Designing a minibinder against a flavin reductase family protein

A phenylalanine is the only aromatic residue in this binding site, and it sits in a helix beside a surface otherwise made of strands and loops. The target is a flavin reductase family protein from Actinomycetes, possibly just one domain of it. The binder has 73 residues, with two helices joined by a loop.

Target sequence: MARLPTGVSIVTTRHGGGADHGFTAGTVTSVSLDPPLVSVCVARDANCYPAFAAASSFVVSVAGPGQAALARLFATKRADKFAGGRFRRTGCGALAVDGARLVLECRVWARYAGGDHDILVGEVIGGEVGEGDALVFVDRVFGTIAS

Starting binder: SLAGVDPSQYDLDDVKAKYAEVQRQLEDEKRKARASRGMKKAYVRHDIRILNYLNKLAELQALIDIIKAYLAQ

A model of the two together, with the target as the first chain:
Amino acid sequence: MARLPTGVSIVTTRHGGGADHGFTAGTVTSVSLDPPLVSVCVARDANCYPAFAAASSFVVSVAGPGQAALARLFATKRADKFAGGRFRRTGCGALAVDGARLVLECRVWARYAGGDHDILVGEVIGGEVGEGDALVFVDRVFGTIAS
Amino acid sequence: SLAGVDPSQYDLDDVKAKYAEVQRQLEDEKRKARASRGMKKAYVRHDIRILNYLNKLAELQALIDIIKAYLAQ
């Protein structure tokens, strides 16, 4: 039994040399409405950590149910995560996942040490609201809660 | 995290009703976000509120799943 983690996000950046990096994050947390800030944790042992430690911007793509395989891929240390999915380039330079429920384009606001993770805080400077329903998969069949 | 949740303390129908209410709030916030396209700072506040609703729906879904598993025993 595999429940797709609702609220799972794919977090991406583009390093100064043009390479794309990304990882799967759990809950991305709102920090402030004014300024508009969000936070995400980056594991210090992640292969992408040096890119995020040096990043000036990043993109959050909140995954939907149809993106479970992509979310699992971005949770790995594999080298070529961007070959198998559909992405689009955002204004801040990093890639967004096509079909994401929400895209947040972020400028890095601050970084804080948090043990085996850094807490990466981003100011939201743009975004895109995805299509599709945040429907509940009640019995692992196609369905909606009384819509 | 939902560690330590006692599913016997919840009414499944009540939790589903809460989910439906948050889903309605999410759809309303999406409409506001789309309507504010072209206004820079105003629509990003809607995006943050959408993030909050999506996180709440994820928590409620996990709770629903736990309650259903308990009731299926």

All structures and binding effects here are computed predictions that only experiments could confirm. Each trial alters the parent sequence, meaning the best design so far, and is compared with it. Changed residues always belong to the binder.

1. K16→R changes a residue in the first helix that has no steady contact with the target. Is the predicted binding weaker or stronger? Neither. The arginine keeps the positive charge and also finds no partner. Elsewhere, binder I48 gains contact with target V38 and binder D65 loses its salt bridge to target R3. The starting design remains the parent sequence.

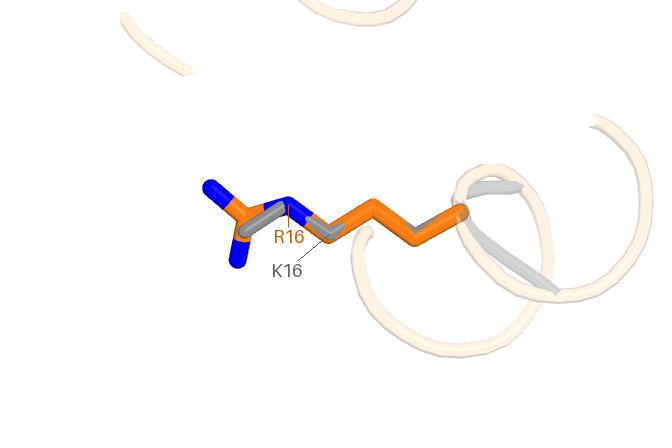
K16→R with the old binder laid onto the new pose, the old side chain gray and the new one orange; target residues, blue in these close-ups, are too distant to appear here. These views use one predicted model apiece and draw its polar contacts as dashes; only those that persist from model to model count as bonds in the text.

2. Y53→F removes a hydroxyl group from a second-helix residue with no lasting target contact. What is the expected change in affinity? None to speak of. Phenylalanine does not engage the target either, so the hydroxyl probably matters little to the interface. The change is not kept.

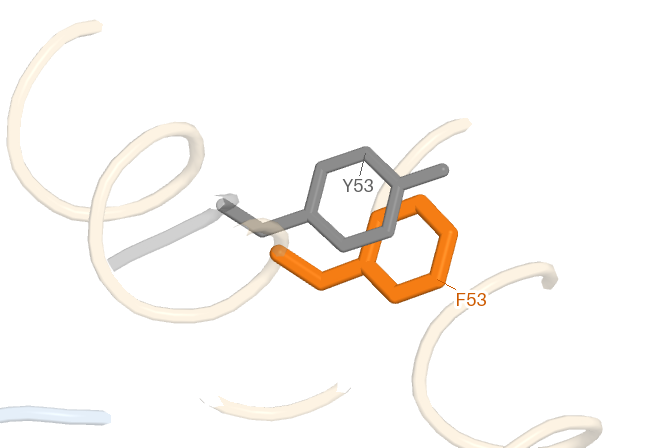
Y53→F, with no target residue near enough to draw.

3. M39→N/K68→E alters the connecting loop and the far end of the second helix, where neither original residue holds a contact with the target. Is predicted binding diminished? No, it is enhanced. The new residues make no steady contacts either, but the pose shifts: binder K40 now packs against target I125 and binder D47 against target L104, while the D65 salt bridge to target R3 disappears. The new seating may explain the gain, though neither change can be credited alone. Both are carried forward.

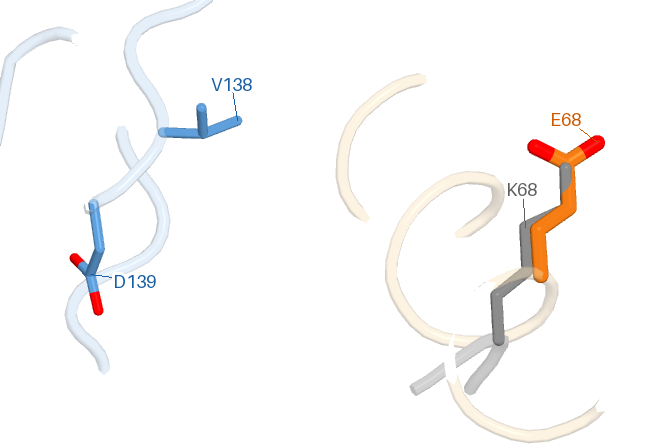
K68→E, shown with target V138 and D139.

4. K41→Y/A58→V changes two second-helix residues: K41 grazes target D34, and A58 rests against target T6. How does the pair rate for predicted binding? Harmful, most likely. Y41 still only grazes D34, while V58 reaches target P5, T6, G7 and V136. Binder Y43 slips to target G126, losing its packing and backbone hydrogen bond with G127, and binder E27 comes near the like-charged target E131. The bulkier valine may wedge the helix out of place, but the tyrosine could share the blame. The pair is dropped.

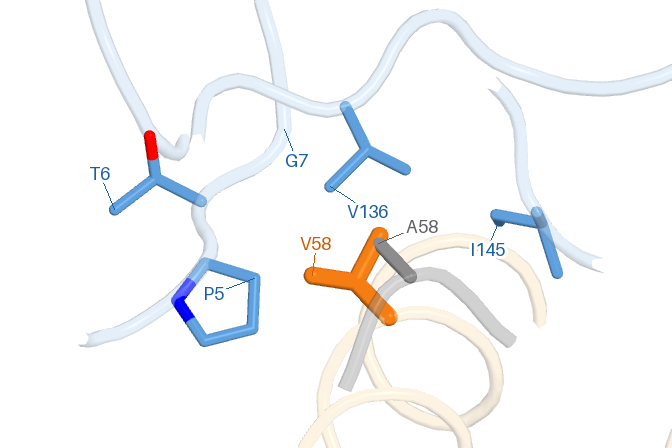
A58→V, shown with target P5, T6, G7, V136 and I145.

5. R34→P replaces a first-helix arginine that forms a salt bridge with target E131. Does it leave the modelled affinity intact? No, affinity drops. Proline makes no steady contact, and binder N52 loses its hydrogen bond to target S30, although the D65 bridge to target R3 returns. Proline lacks the backbone NH that a helix needs, so distortion may matter more than the lost charge. The parent sequence stands.

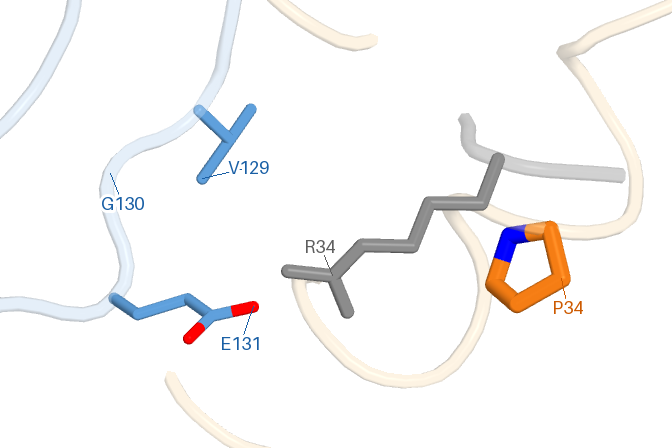
R34→P, shown with target V129, G130 and E131.

6. D47→L replaces a second-helix aspartate lying against target L102 and L104. Is it predicted to be beneficial, detrimental or neutral? Beneficial. The leucine packs against both of those residues and also target G127. Binder A58 gains a backbone hydrogen bond to target T6, and the D65 bridge to target R3 forms again. Burying a carboxylate against hydrocarbon costs it its water, so a nonpolar side chain of similar shape probably suits this patch better. This variant becomes the parent sequence.

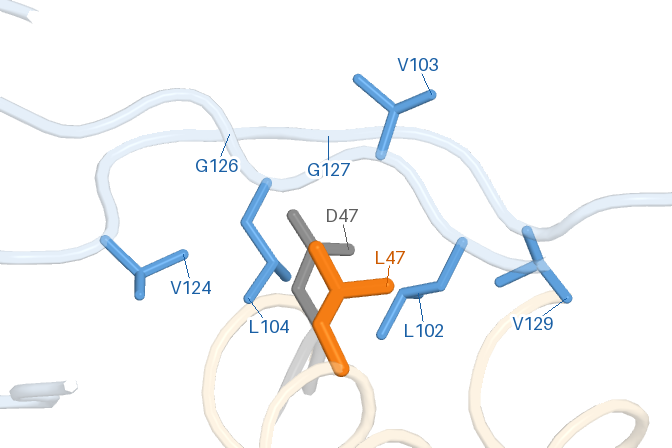
D47→L, shown with target L102, V103, L104, V124, G126, G127 and V129.

7. D28→N removes a negative charge from the first helix, at a position with no steady target contact. Does the predicted binding come out weaker or stronger? Neither. Asparagine is just as unengaged, which suggests that the target hardly senses this charge. The change is set aside.

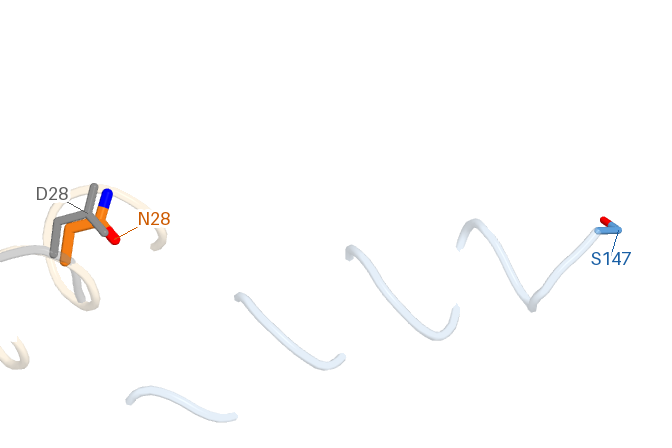
D28→N, shown with target S147.

8. R45→V shortens a second-helix residue that only brushes target L33. What happens to the expected affinity? Very little. Valine brushes L33 too, binder I48 picks up target V38, and the A58 hydrogen bond to target T6 is lost. Position 45 seems too peripheral for its charge or length to count. The parent sequence keeps its arginine.

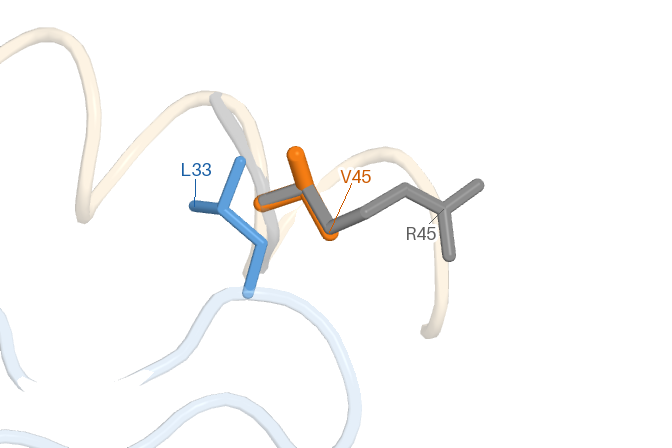
R45→V, shown with target L33.

9. R34→L/V44→P changes a residue in each helix. R34 now only skims target V129, G130 and E131, while V44 packs against target P36, V124 and I125. Is modelled binding diminished? No, it is essentially undiminished. L34 makes no steady contact, P44 keeps P36 and V124, and binder I48 adds target L37 and V38. The arginine thus looks dispensable in this parent sequence. Proline may be tolerated at 44 because it lies near the start of its helix and still offers a compact nonpolar surface. Neither change is kept.

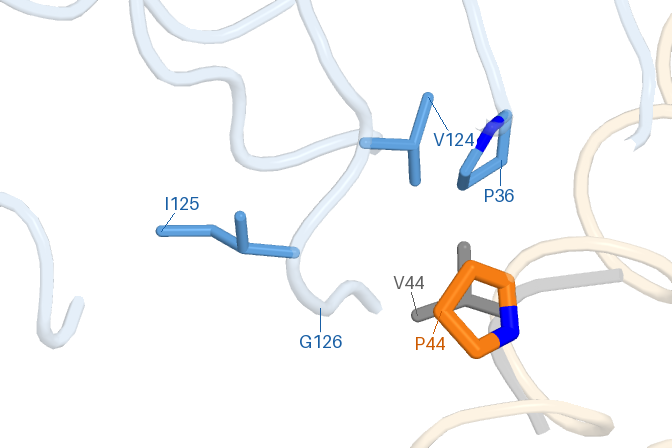
V44→P, shown with target P36, V124, I125 and G126.

10. R49→G removes a second-helix side chain that makes glancing contact with target L33. How does it rate for predicted binding? Neutral, most likely. Glycine has no steady contact and the A58 hydrogen bond to target T6 lapses, so the arginine apparently contributes little. Glycine generally makes helices less stable, though no cost shows here. The parent sequence is unchanged.

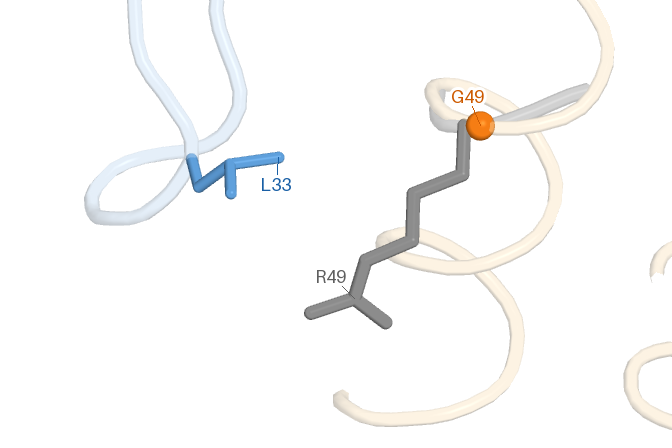
R49→G, shown with target L33.

11. R24→Y/D28→K changes two first-helix residues, neither in steady contact with the target. Is the computed affinity left intact? Yes. The replacements find no partners, and the pose shifts, losing the binder's A58 hydrogen bond to target T6 and its D65 bridge to target R3. Those two links may therefore carry little weight. The pair is not adopted.

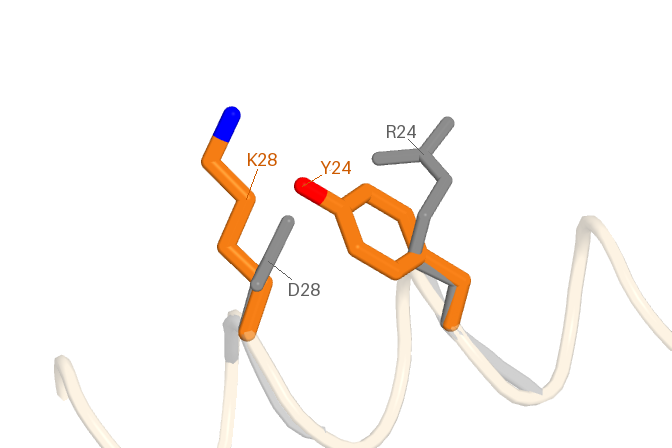
R24→Y/D28→K with the old binder laid onto the new pose and no target residue near enough to draw.

12. R45→M returns to the arginine at the edge of target L33. Which describes its predicted effect: beneficial, detrimental or neutral? Neutral. Methionine makes the same light contact, and binder K41 forms a salt bridge with target D34 without evident benefit. As with valine, a nonpolar side chain seems to find little to grip here, and the change is not kept.

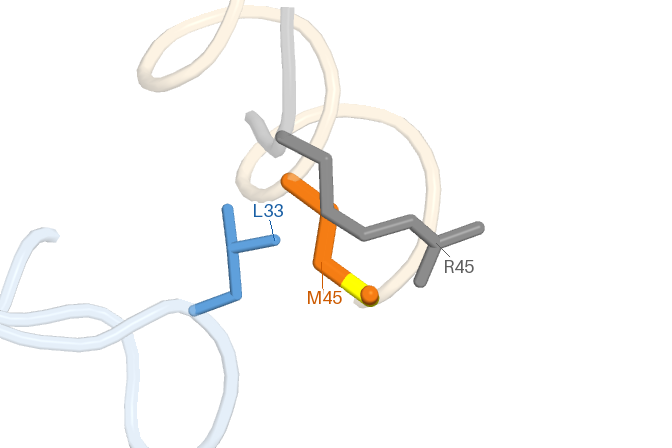
R45→M, shown with target L33.

13. Q23→I replaces a first-helix glutamine that just reaches target R101. Is binding expected to be weaker or stronger? About the same. Isoleucine packs against target L135 and binder Y19 gains target F142, while the A58 hydrogen bond to target T6 goes. The contacts do not explain why the added packing brings no gain. The parent sequence stays.

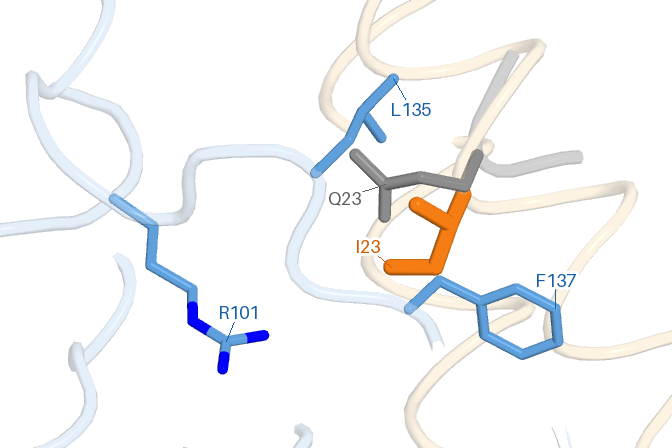
Q23→I, shown with target R101, L135 and F137.

14. Q23→N shortens that same glutamine beside target R101. What change in affinity is predicted? Hardly any. Asparagine makes no steady contact, binder A62 meets target P5, and the A58 hydrogen bond again lapses. With both replacements tolerated, position 23 appears to matter little. Glutamine is retained.

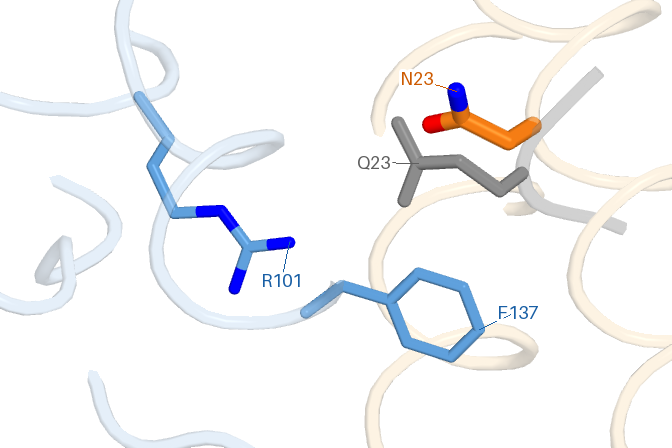
Q23→N, shown with target R101 and F137.

15. Y19→M replaces the first-helix tyrosine that packs against F137, the site's lone aromatic residue. Is predicted binding diminished? No, it holds about level. Methionine has no steady target contact, so the aromatic pairing is probably a minor part of the interface. The change is not carried forward.

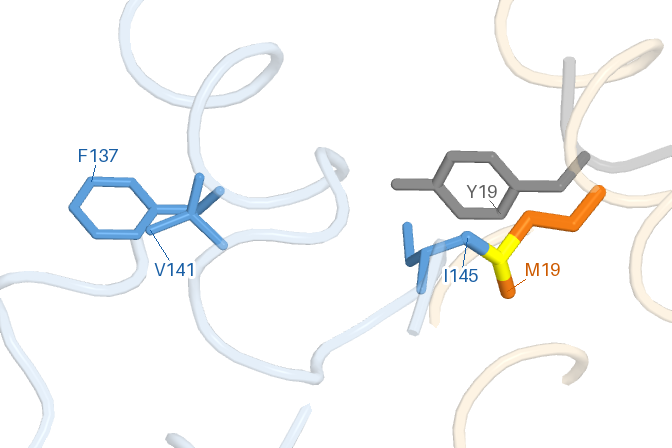
Y19→M, shown with target F137, V141 and I145.

16. L54→A/N55→P changes neighbors in the middle of the second helix. L54 packs against target V62, R101 and L102, and N55 hydrogen-bonds to the backbone of target V28. How does the pair rate for predicted binding? Very harmful, most likely. The pose shifts, A54 packs only against target L135, and P55 has no steady contact. Binder A58 loses its hydrogen bond to target T6, and binder D65 trades target R3 for R140. Lost nonpolar packing, a lost hydrogen bond and a mid-helix proline could all contribute, and this trial cannot separate them. The pair is dropped.

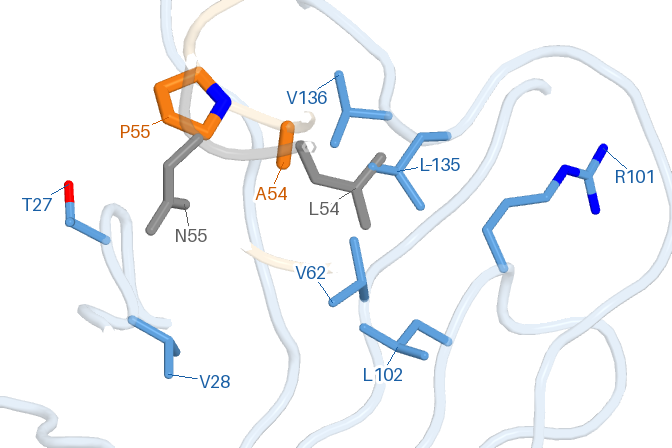
L54→A/N55→P, shown with target T27, V28, V62, R101, L102, L135 and V136.

The best design overall comes from trial 6 and carries M39→N/D47→L/K68→E. It is predicted to bind far better than the starting design, with a confidently modelled interface.

Final binder: SLAGVDPSQYDLDDVKAKYAEVQRQLEDEKRKARASRGNKKAYVRHLIRILNYLNKLAELQALIDIIEAYLAQ

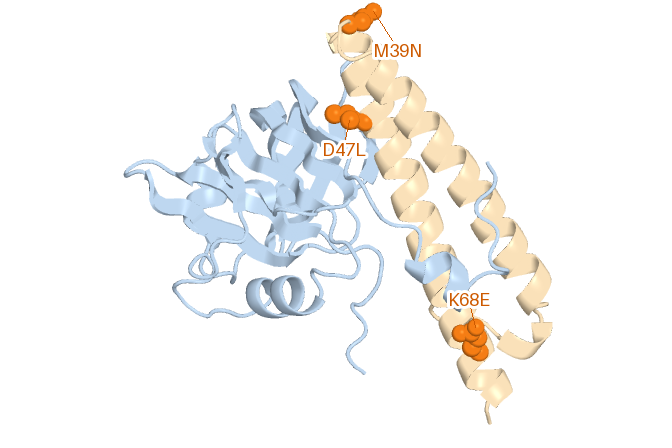
The final complex, with the target pale blue, the binder pale orange and the side chains that differ from the start as orange spheres.

What does this target want from a binder? The predictions favor an unbroken helix that lays nonpolar side chains across its strands. Binder L47, I50, L51 and L54 surround target L102, while binder V44 and I48 cover target P36 and V124. The clearest single lesson is at position 47, where leucine is favored over aspartate against target L102 and L104.

Around this core, the model places hydrogen bonds from binder Y43 to the backbone of target G127, from N52 to target S30 and from N55 to the backbone of target V28. Keeping these polar side chains, and a small residue at 58 beside target T6, is consistent with the predictions, though none is tested alone. Binder positions 16, 19, 23, 24, 28, 45, 49 and 53 tolerate the replacements tried, and the D65 salt bridge to target R3 comes and goes without tracking the outcome.

The predictions disfavor a charge buried at 47, proline at 34, and the pairs K41→Y/A58→V and especially L54→A/N55→P. They favor preserving the nonpolar core and the seating of the second helix over adding contacts at the rim.